An arginine on a helix of 4-hydroxy-4-methyl-2-oxoglutarate aldolase from Stenotrophomonas koreensis stands out in this target site, offering a positive charge beside a surface rich in alanine. The binder is a 79-residue helical minibinder.

Target sequence: MSWTTPDLSDRFPQATVVCLPWRHYGGHARFHGRVVTVRAPADNSRVRELANQPGHGRVLVVDGGGDTAHALLGDLVAAAAVANGWAGVVIHGCVRDVEAVAGMALGVAALGSCPRKTDKQGLGEVDVVLQFGGARIVPGQWIFVDASGVVVLDEHQATAALAEATGATV

Starting binder sequence: SKKGLSYKQFKKEYEKLVEKADSSEGVTKEEIIDLMDAALNLLGKSFEAVKDELKKMSKVDLYIKKIRLYNEAKEIYEN

Predicted structure:
């Protein structure tokens, strides 16, 4: 059996639901992983750096402040995330190269698309607490994404959810 | 030619290409392939054996493959 975000929300009423009109751009419709956080103020320098590091099945959560005027992820940075084993990217902001990204073995959730890239000035912060979509998102939490939306769980909740999802019975 | 680079020199050139790929200049397939030639040499693998295959690949697929080659070289030379 597999998890769904509605079931997780029902099971864990205190769990964080990230309440935004998410759109899905990647080749994986459902994805989950341990959270790595980035604040990206119209500058994807930290996103590029992390995508080029080992992902270990983690999810990169990017707070771009909801900016719709620039894309924080393009095809080559997404390709780096694929090659380095990231499960996905969740972007409080926009993506570009959506045709290419749709063919990648990667989960990508964002607010929309925009063809304009960021100017690169080395801005942004990694491993910070994020606040968006009515949610407080902390490094090391777990994020779960499907067609219904985005749910964040703590370690205990995620462990329980994933153990049940495997359907292990004696 | 980047084929004769030491691992240290190759790593420096690899990092430059990654920055360039994200810049307004972008990168070409030829630039990616040239760096992959250097990586294959460091790994003791034949560029000539794969040259035609690499030239037929899309830029995105080449970019993925170069990262995998870099990670392989990094594992050998940094451990």
């Amino acid at each position: 059996m597999s998890w769904t975000t509605p079931d997780l929300s029902d099971r864990f009423p205190q769990a964080t639901v990230v309440c935004l009109p998410w759109r899905h751009y990647g080749g994986h419709a459902r994805f989950h992983g341990r959270v790595v956080t980035v604040r990206a103020p119209a500058d994807n320098s930290r996103v590029r750096e992390l995508a080029n590091q080992p992902g270990h099945g983690r999810v990169l959560v990017v707070d771009g402040g909801g900016d719709t005027a620039h894309a924080l992820l393009g095809d080559l940075v997404a390709a780096a995330a694929v090659a380095n084993g990231w499960a996905g990217v969740v972007i409080h902001g926009c993506v570009r190269d959506v045709e290419a990204v749709a063919g990648m073995a990667l989960g990508v959730a964002a607010l929309g698309s925009c063809p304009r890239k960021t100017d690169k000035q080395g801005l942004g912060e990694v491993d910070v607490v994020l606040q968006f979509g009515g949610a407080r998102i902390v490094p090391g939490q777990w994020i779960f994404v499907d067609a219904s939306g985005v749910v964040v769980l703590d370690e205990h909740q995620a462990t329980a959810a994933l153990a049940e999802a495997t359907g292990a019975t004696v | 030619s980047k084929k004769g680079l030491s691992y240290k020199q190759f790593k420096k050139e690899y990092e430059k290409l990654v920055e360039k790929a994200d810049s307004s200049e972008g990168v070409t397939k030829e630039e990616i392939i040239d760096l992959m030639d250097a990586a294959l040499n460091l790994l003791g693998k034949s560029f000539e054996a794969v040259k035609d295959e690499l030239k037929k690949m899309s830029k995105v697929d080449l970019y993925i493959k170069k990262i995998r080659l870099y990670n392989e070289a990094k594992e050998i030379y940094e451990n």

All structures and effects on binding described here are computed rather than measured.

At the start, binder D22 on helix 1 forms a salt bridge with that arginine, target R48, and touches target K120. On binder helix 4, V60, Y63, I64, I67 and N71 follow the target's helical stretch from D75 to N84. Each variant is made from and compared with the parent sequence, meaning the best design so far.

Binder I64 rests against target A79 and A83, while binder N71 hydrogen bonds to target N84. How should the I64Y/N71H variant rank against the parent sequence?

Prediction: Below it. The variant has no reliably modelled placement on the target. The larger rings may crowd the face of helix 4, but their effects cannot be separated, and neither is kept.

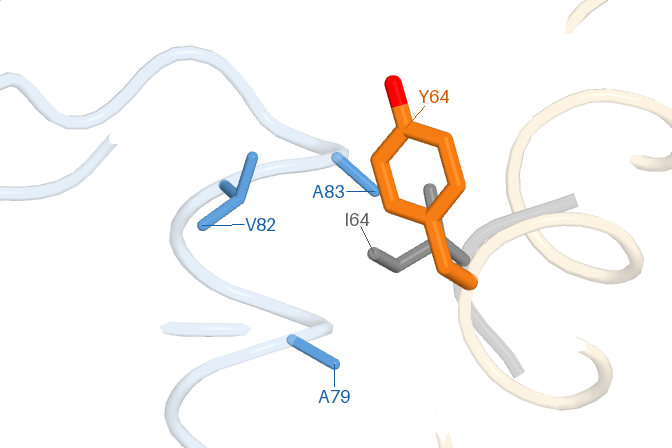
I64Y near target A79, V82 and A83, with the old side chain gray, the new one orange and target residues blue. These views use one predicted model apiece and draw its polar contacts as dashes; the discussion ignores those that don't recur across predictions.

Binder D22 meets target R48 and K120, and binder I64 covers target A79 and A83. Is D22E with I64Q expected to increase affinity?

Prediction: No; a decrease is expected. Binder E22 touches target R48 and V77 but lacks the salt bridge, and binder Q64 retains only target A79. The longer acid may misplace its charge, or the polar amide may suit the alanines poorly.

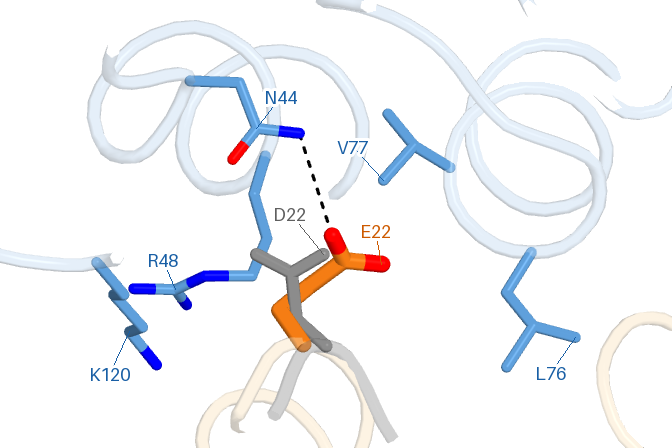
D22E with target N44, R48, L76, V77 and K120.

Binder V60, on helix 4, lies against target D75. Is V60Y positive, negative or null for affinity?

Prediction: Strongly negative, most likely. No dependable bound arrangement emerges. Since this substitution comes alone, it suggests that a space suited to valine cannot accommodate a large aromatic ring.

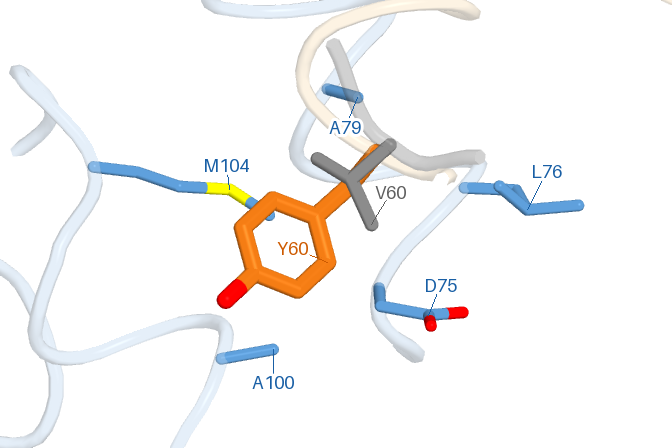
V60Y with target D75, L76, A79, A100 and M104.

Binder Y14, on helix 1, has no consistent contact with the target. Where should Y14H rank relative to the parent sequence?

Prediction: Far above it. H14 makes no lasting target contact either, but binder R68 on helix 4 now reaches target A83. The smaller ring may let the binder's helices settle differently, although the contacts do not establish a cause. Y14H joins the parent sequence.

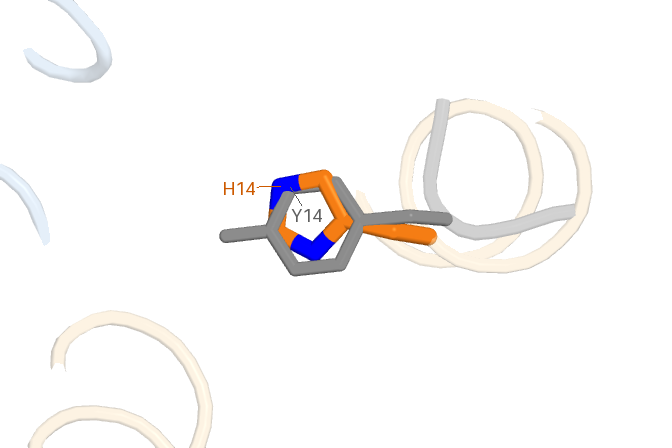
Y14H, with no target residue close enough to draw.

Binder S24, in a loop, grazes target K117, while binder E30 on helix 2 has no regular target partner. Is S24D with E30Q expected to increase affinity?

Prediction: No; essentially no change is expected. Binder D24 forms a salt bridge with target K117, and Q30 stays out of the interface. The charge pair may gain little in competition with water, or E30Q may offset it. This variant is set aside.

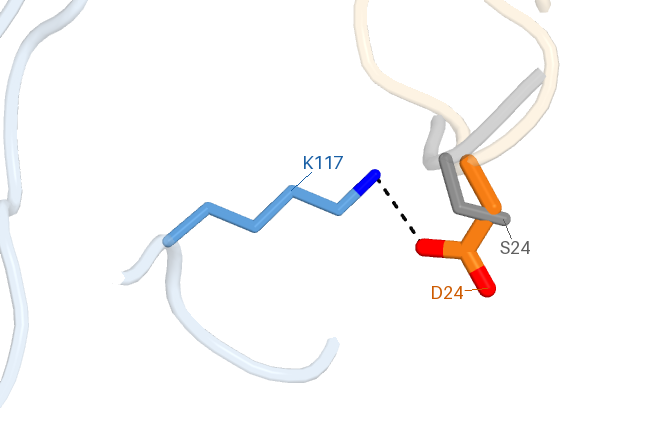
S24D with target K117.

Binder M36 and N41 sit on helix 2, and neither consistently touches the target. Is M36I with N41F positive, negative or null for affinity?

Prediction: Null, most likely. Neither new side chain engages the target, so the added hydrophobic surface presumably has nothing there to cover. The parent sequence stays as it is.

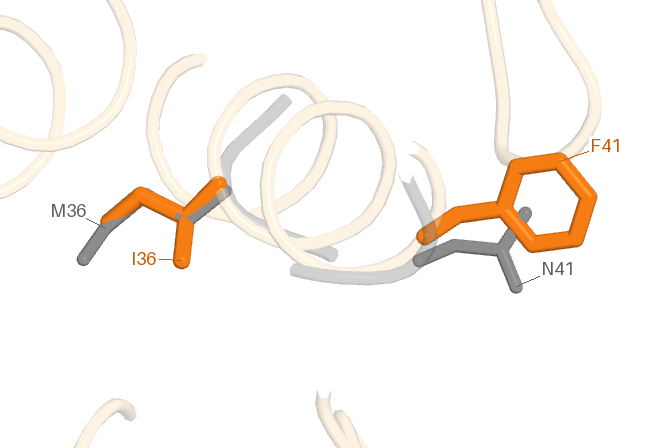
M36I and N41F, with no target residue near enough to show.

Binder E19 on helix 1 lacks a stable target contact, and binder S24 only brushes target K117. How should E19I/S24D rank against the parent sequence?

Prediction: Above it. Binder D24 lies against target K117 and forms a salt bridge, while I19 finds no steady partner. Because S24D with E30Q brings no gain, the bridge alone is an uncertain explanation. Removing E19 might ease repulsion among the binder's nearby acids. Both substitutions join Y14H in the parent sequence.

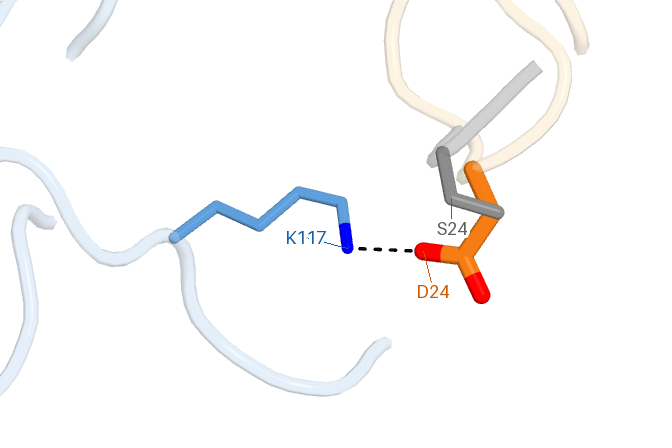
S24D beside target K117.

On helix 4, binder Y63 contacts target L76 and binder R68 contacts target A83. Is Y63V with R68Q expected to strengthen binding?

Prediction: No; weaker binding is expected. Binder V63 touches target A79 instead, and Q68 has no lasting contact. Binder K59 now leans on target L76, while binder I64 loses a contact it has in the parent sequence, with target V82. Shorter side chains may cover the target helix less well, though either substitution could be responsible.

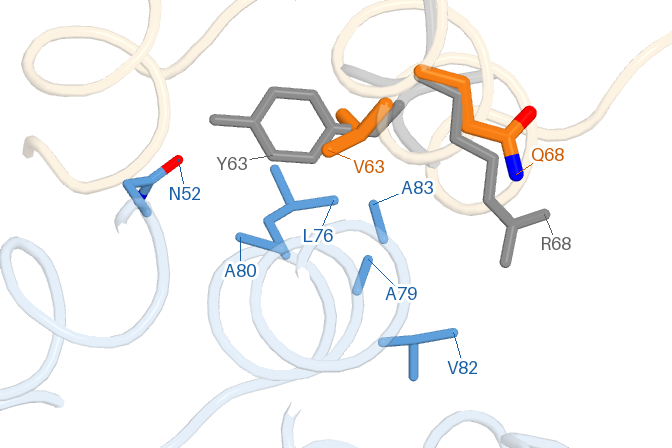
Y63V and R68Q with target N52, L76, A79, A80, V82 and A83.

Binder K59 on helix 4 skims target L76, and binder I64 spans target A79, V82 and A83. Is K59Q with I64Q positive, negative or null for affinity?

Prediction: Negative, most likely. Q59 remains marginal, binder Q64 loses target A83, and binder V60 gives up its contact with target M104. Both variants containing I64Q lose that alanine contact and rank lower, which points toward a poor match for glutamine without isolating it.

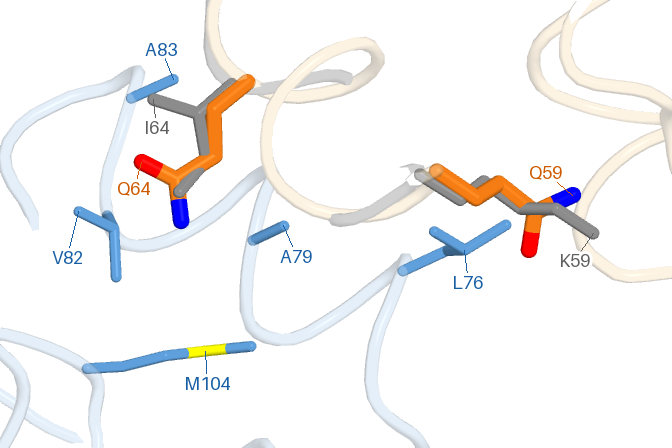
I64Q and K59Q with target L76, A79, V82, A83 and M104.

Binder I64 occupies the nonpolar patch of target A79, V82 and A83, and binder N71 hydrogen bonds to target N84. Where should I64N/N71M rank against the parent sequence?

Prediction: Far below it. The binder can no longer be placed with confidence. Asparagine brings a polar group to a hydrophobic patch, and methionine cannot reproduce the amide's hydrogen bond. Either may contribute.

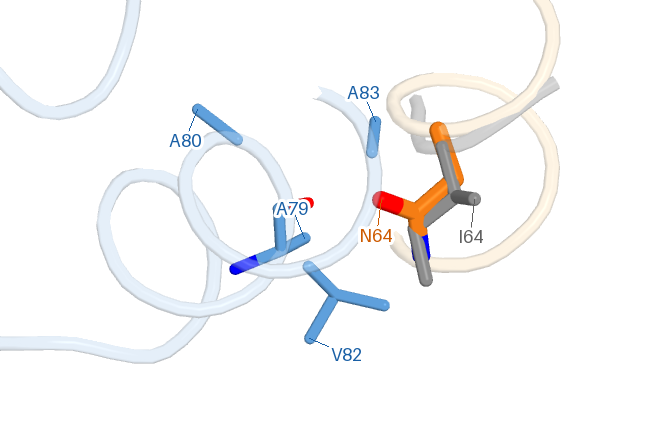
I64N with target A79, A80, V82 and A83.

Binder K59 makes only glancing contact with target L76. Is K59M expected to increase affinity?

Prediction: No; about the same affinity is expected. Methionine could suit a leucine neighbor, but M59 makes the same faint contact. The position seems too peripheral to benefit, and the parent sequence keeps lysine.

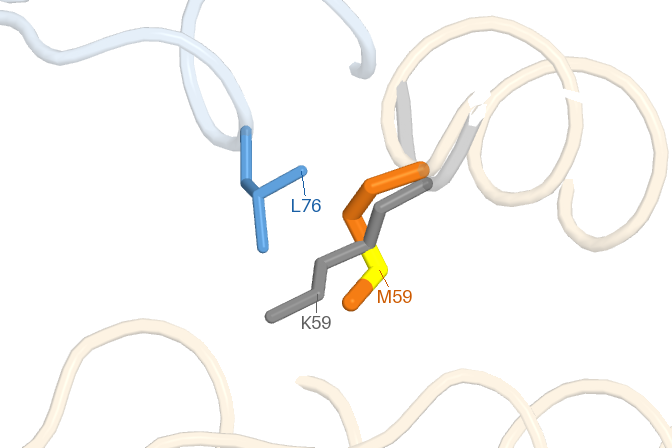
K59M with target L76.

Binder I67, on helix 4, sits over target A80 and A83. Is I67M positive, negative or null for affinity?

Prediction: Negative, most likely. Binder M67 retains only target A83, and binder I64 loses target V82 and A83. Methionine is also hydrophobic, but its longer, unbranched chain may disturb how the neighboring turn of the helix is seated.

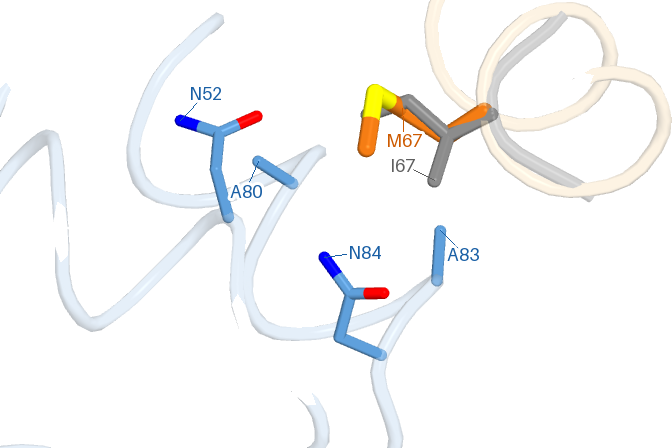
I67M with target N52, A80, A83 and N84.

I67V shortens the binder side chain that contacts target A80 and A83. How should this variant rank against the parent sequence?

Prediction: About level with it. Binder V67 also retains only target A83, but I64 loses nothing. This suggests that the A80 contact is dispensable and that methionine's cost lies in the wider disturbance. Valine shares isoleucine's branching next to the backbone, which may preserve the fit. I67 is retained.

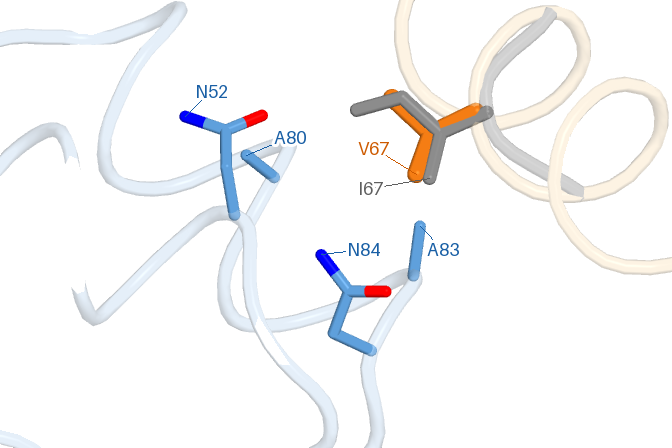
I67V with target N52, A80, A83 and N84.

Binder V18 on helix 1 nestles against target R48 and N52, while binder I67 meets target A80 and A83. Is V18A with I67L expected to increase affinity?

Prediction: No; a large decrease is expected. Binder A18 scarcely reaches the old partners. L67 keeps both target alanines, yet binder V60 loses target M104 and binder I64 loses target V82 and A83. Alanine may leave a gap, or leucine's different branching may shift helix 4; the pair cannot distinguish these.

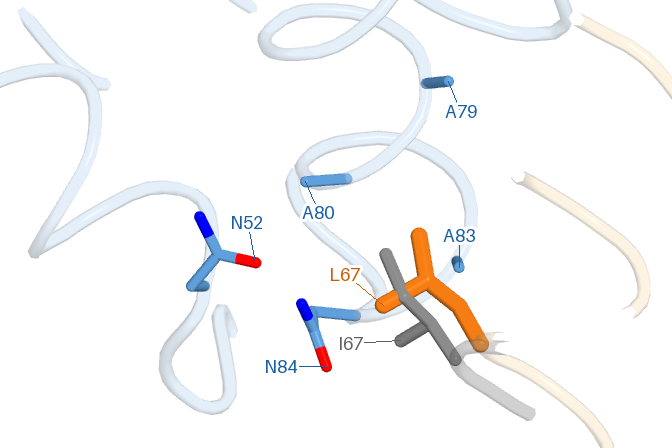
I67L with target N52, A79, A80, A83 and N84.

Binder S23, in a loop, lightly touches target K117, and binder I64 covers target A79, V82 and A83. Is S23P with I64Y positive, negative or null for affinity?

Prediction: Strongly negative, most likely. Binder P23 contacts target K117 and K120, and binder D22 reaches target V77. Backbone hydrogen bonds appear from binder P23 and I19 to target K120, and from binder D22 to target R48. However, the salt bridges to target R48, K117 and K120 all vanish, and binder Y64 misses target A79. Proline may reshape the loop, or tyrosine may displace the helix; the new contacts apparently do not compensate.

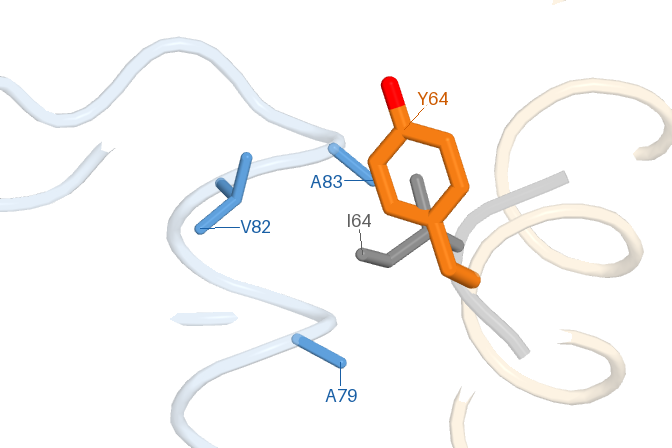
I64Y with target A79, V82 and A83.

Binder Y63 leans on target L76, and binder N71 hydrogen bonds to target N84. How should Y63R/N71W rank against the parent sequence?

Prediction: Far below it. The modelled complex is too uncertain for contacts to be assigned. A charge beside the target's leucine and a bulky ring beside its asparagine are both plausible causes.

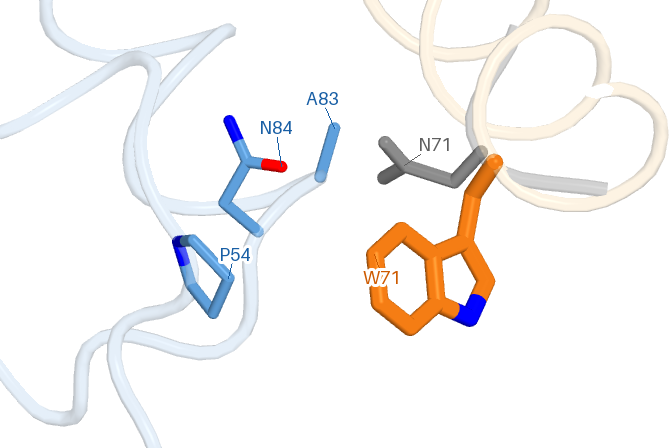
N71W, with the variant laid onto the earlier design's pose, near target P54, A83 and N84.

Binder V27, in a loop, just reaches target L76, which binder Y63 contacts more fully. Is V27F with Y63K expected to strengthen binding?

Prediction: No; much weaker binding is expected, and no trustworthy placement is found. Every variant replacing Y63 ranks lower, consistent with an aromatic ring suiting the leucine. Each carries another substitution, however, and here phenylalanine could also crowd the site.

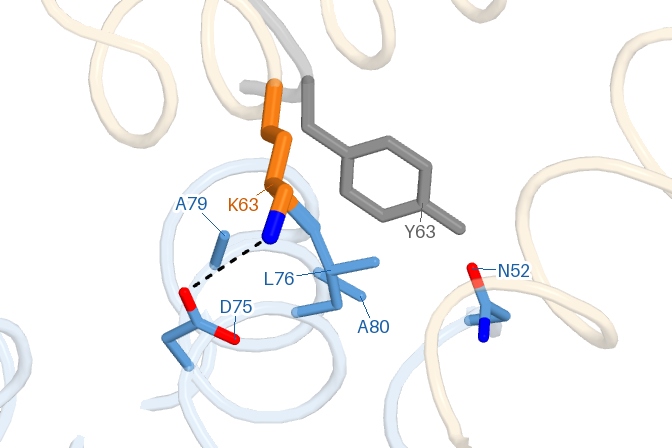
Y63K with target N52, D75, L76, A79 and A80.

Binder N71 shares a hydrogen bond with target N84. Is N71I alone positive, negative or null for affinity?

Prediction: Null, most likely. Binder I71 rests against target N84, so close contact can apparently replace the hydrogen bond. This shifts suspicion toward the accompanying substitutions in the earlier N71 variants, without clearing histidine, methionine or tryptophan. N71 stays.

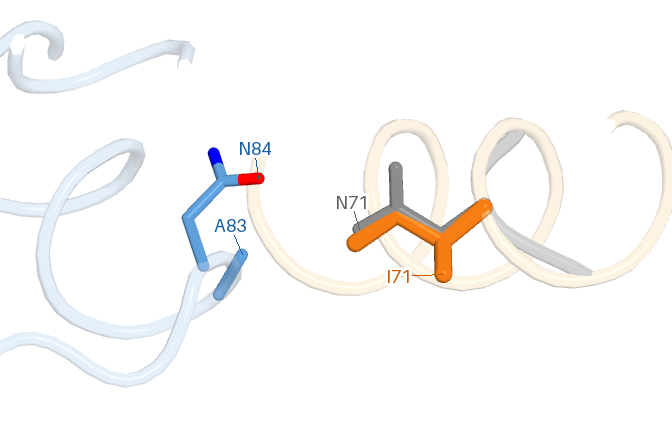
N71I with target A83 and N84.

The best design overall carries Y14H, E19I and S24D. It is predicted to bind far better than the starting design, with a confidently modelled interface.

Final binder sequence: SKKGLSYKQFKKEHEKLVIKADSDEGVTKEEIIDLMDAALNLLGKSFEAVKDELKKMSKVDLYIKKIRLYNEAKEIYEN

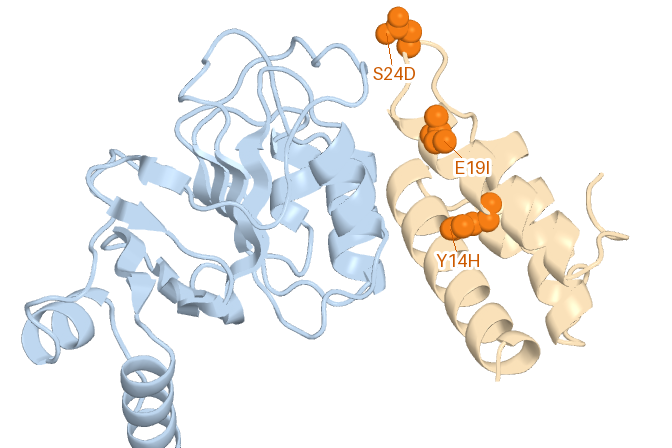
The whole final complex, with the target pale blue, the binder pale orange and side chains that differ from the start as orange spheres.

The predictions favor compact, branched hydrophobic side chains along binder helix 4: V60 against target D75 and M104, I64 against target A79, V82 and A83, and isoleucine or valine at 67 against target A83. They also favor keeping binder Y63 on target L76 and binder R68 beside target A83, though that evidence comes from paired substitutions. Binder position 71 accepts asparagine or isoleucine opposite target N84.

On helix 1 and the following loop, the favored design answers the target's positive charges with aspartates. Binder D22 pairs with target R48 and K120 and hydrogen bonds to target N44, while binder D24 pairs with target K117. Binder V18 fills in against target R48 and N52. Histidine at binder position 14 gives the clearest predicted gain despite lacking steady target contact.

The predictions argue against tyrosine at binder position 60 and methionine at 67. Less directly, they disfavor aromatic or polar residues at 64, small or positively charged residues at 63, V18A combined with I67L, and changes that break the aspartates' salt bridges.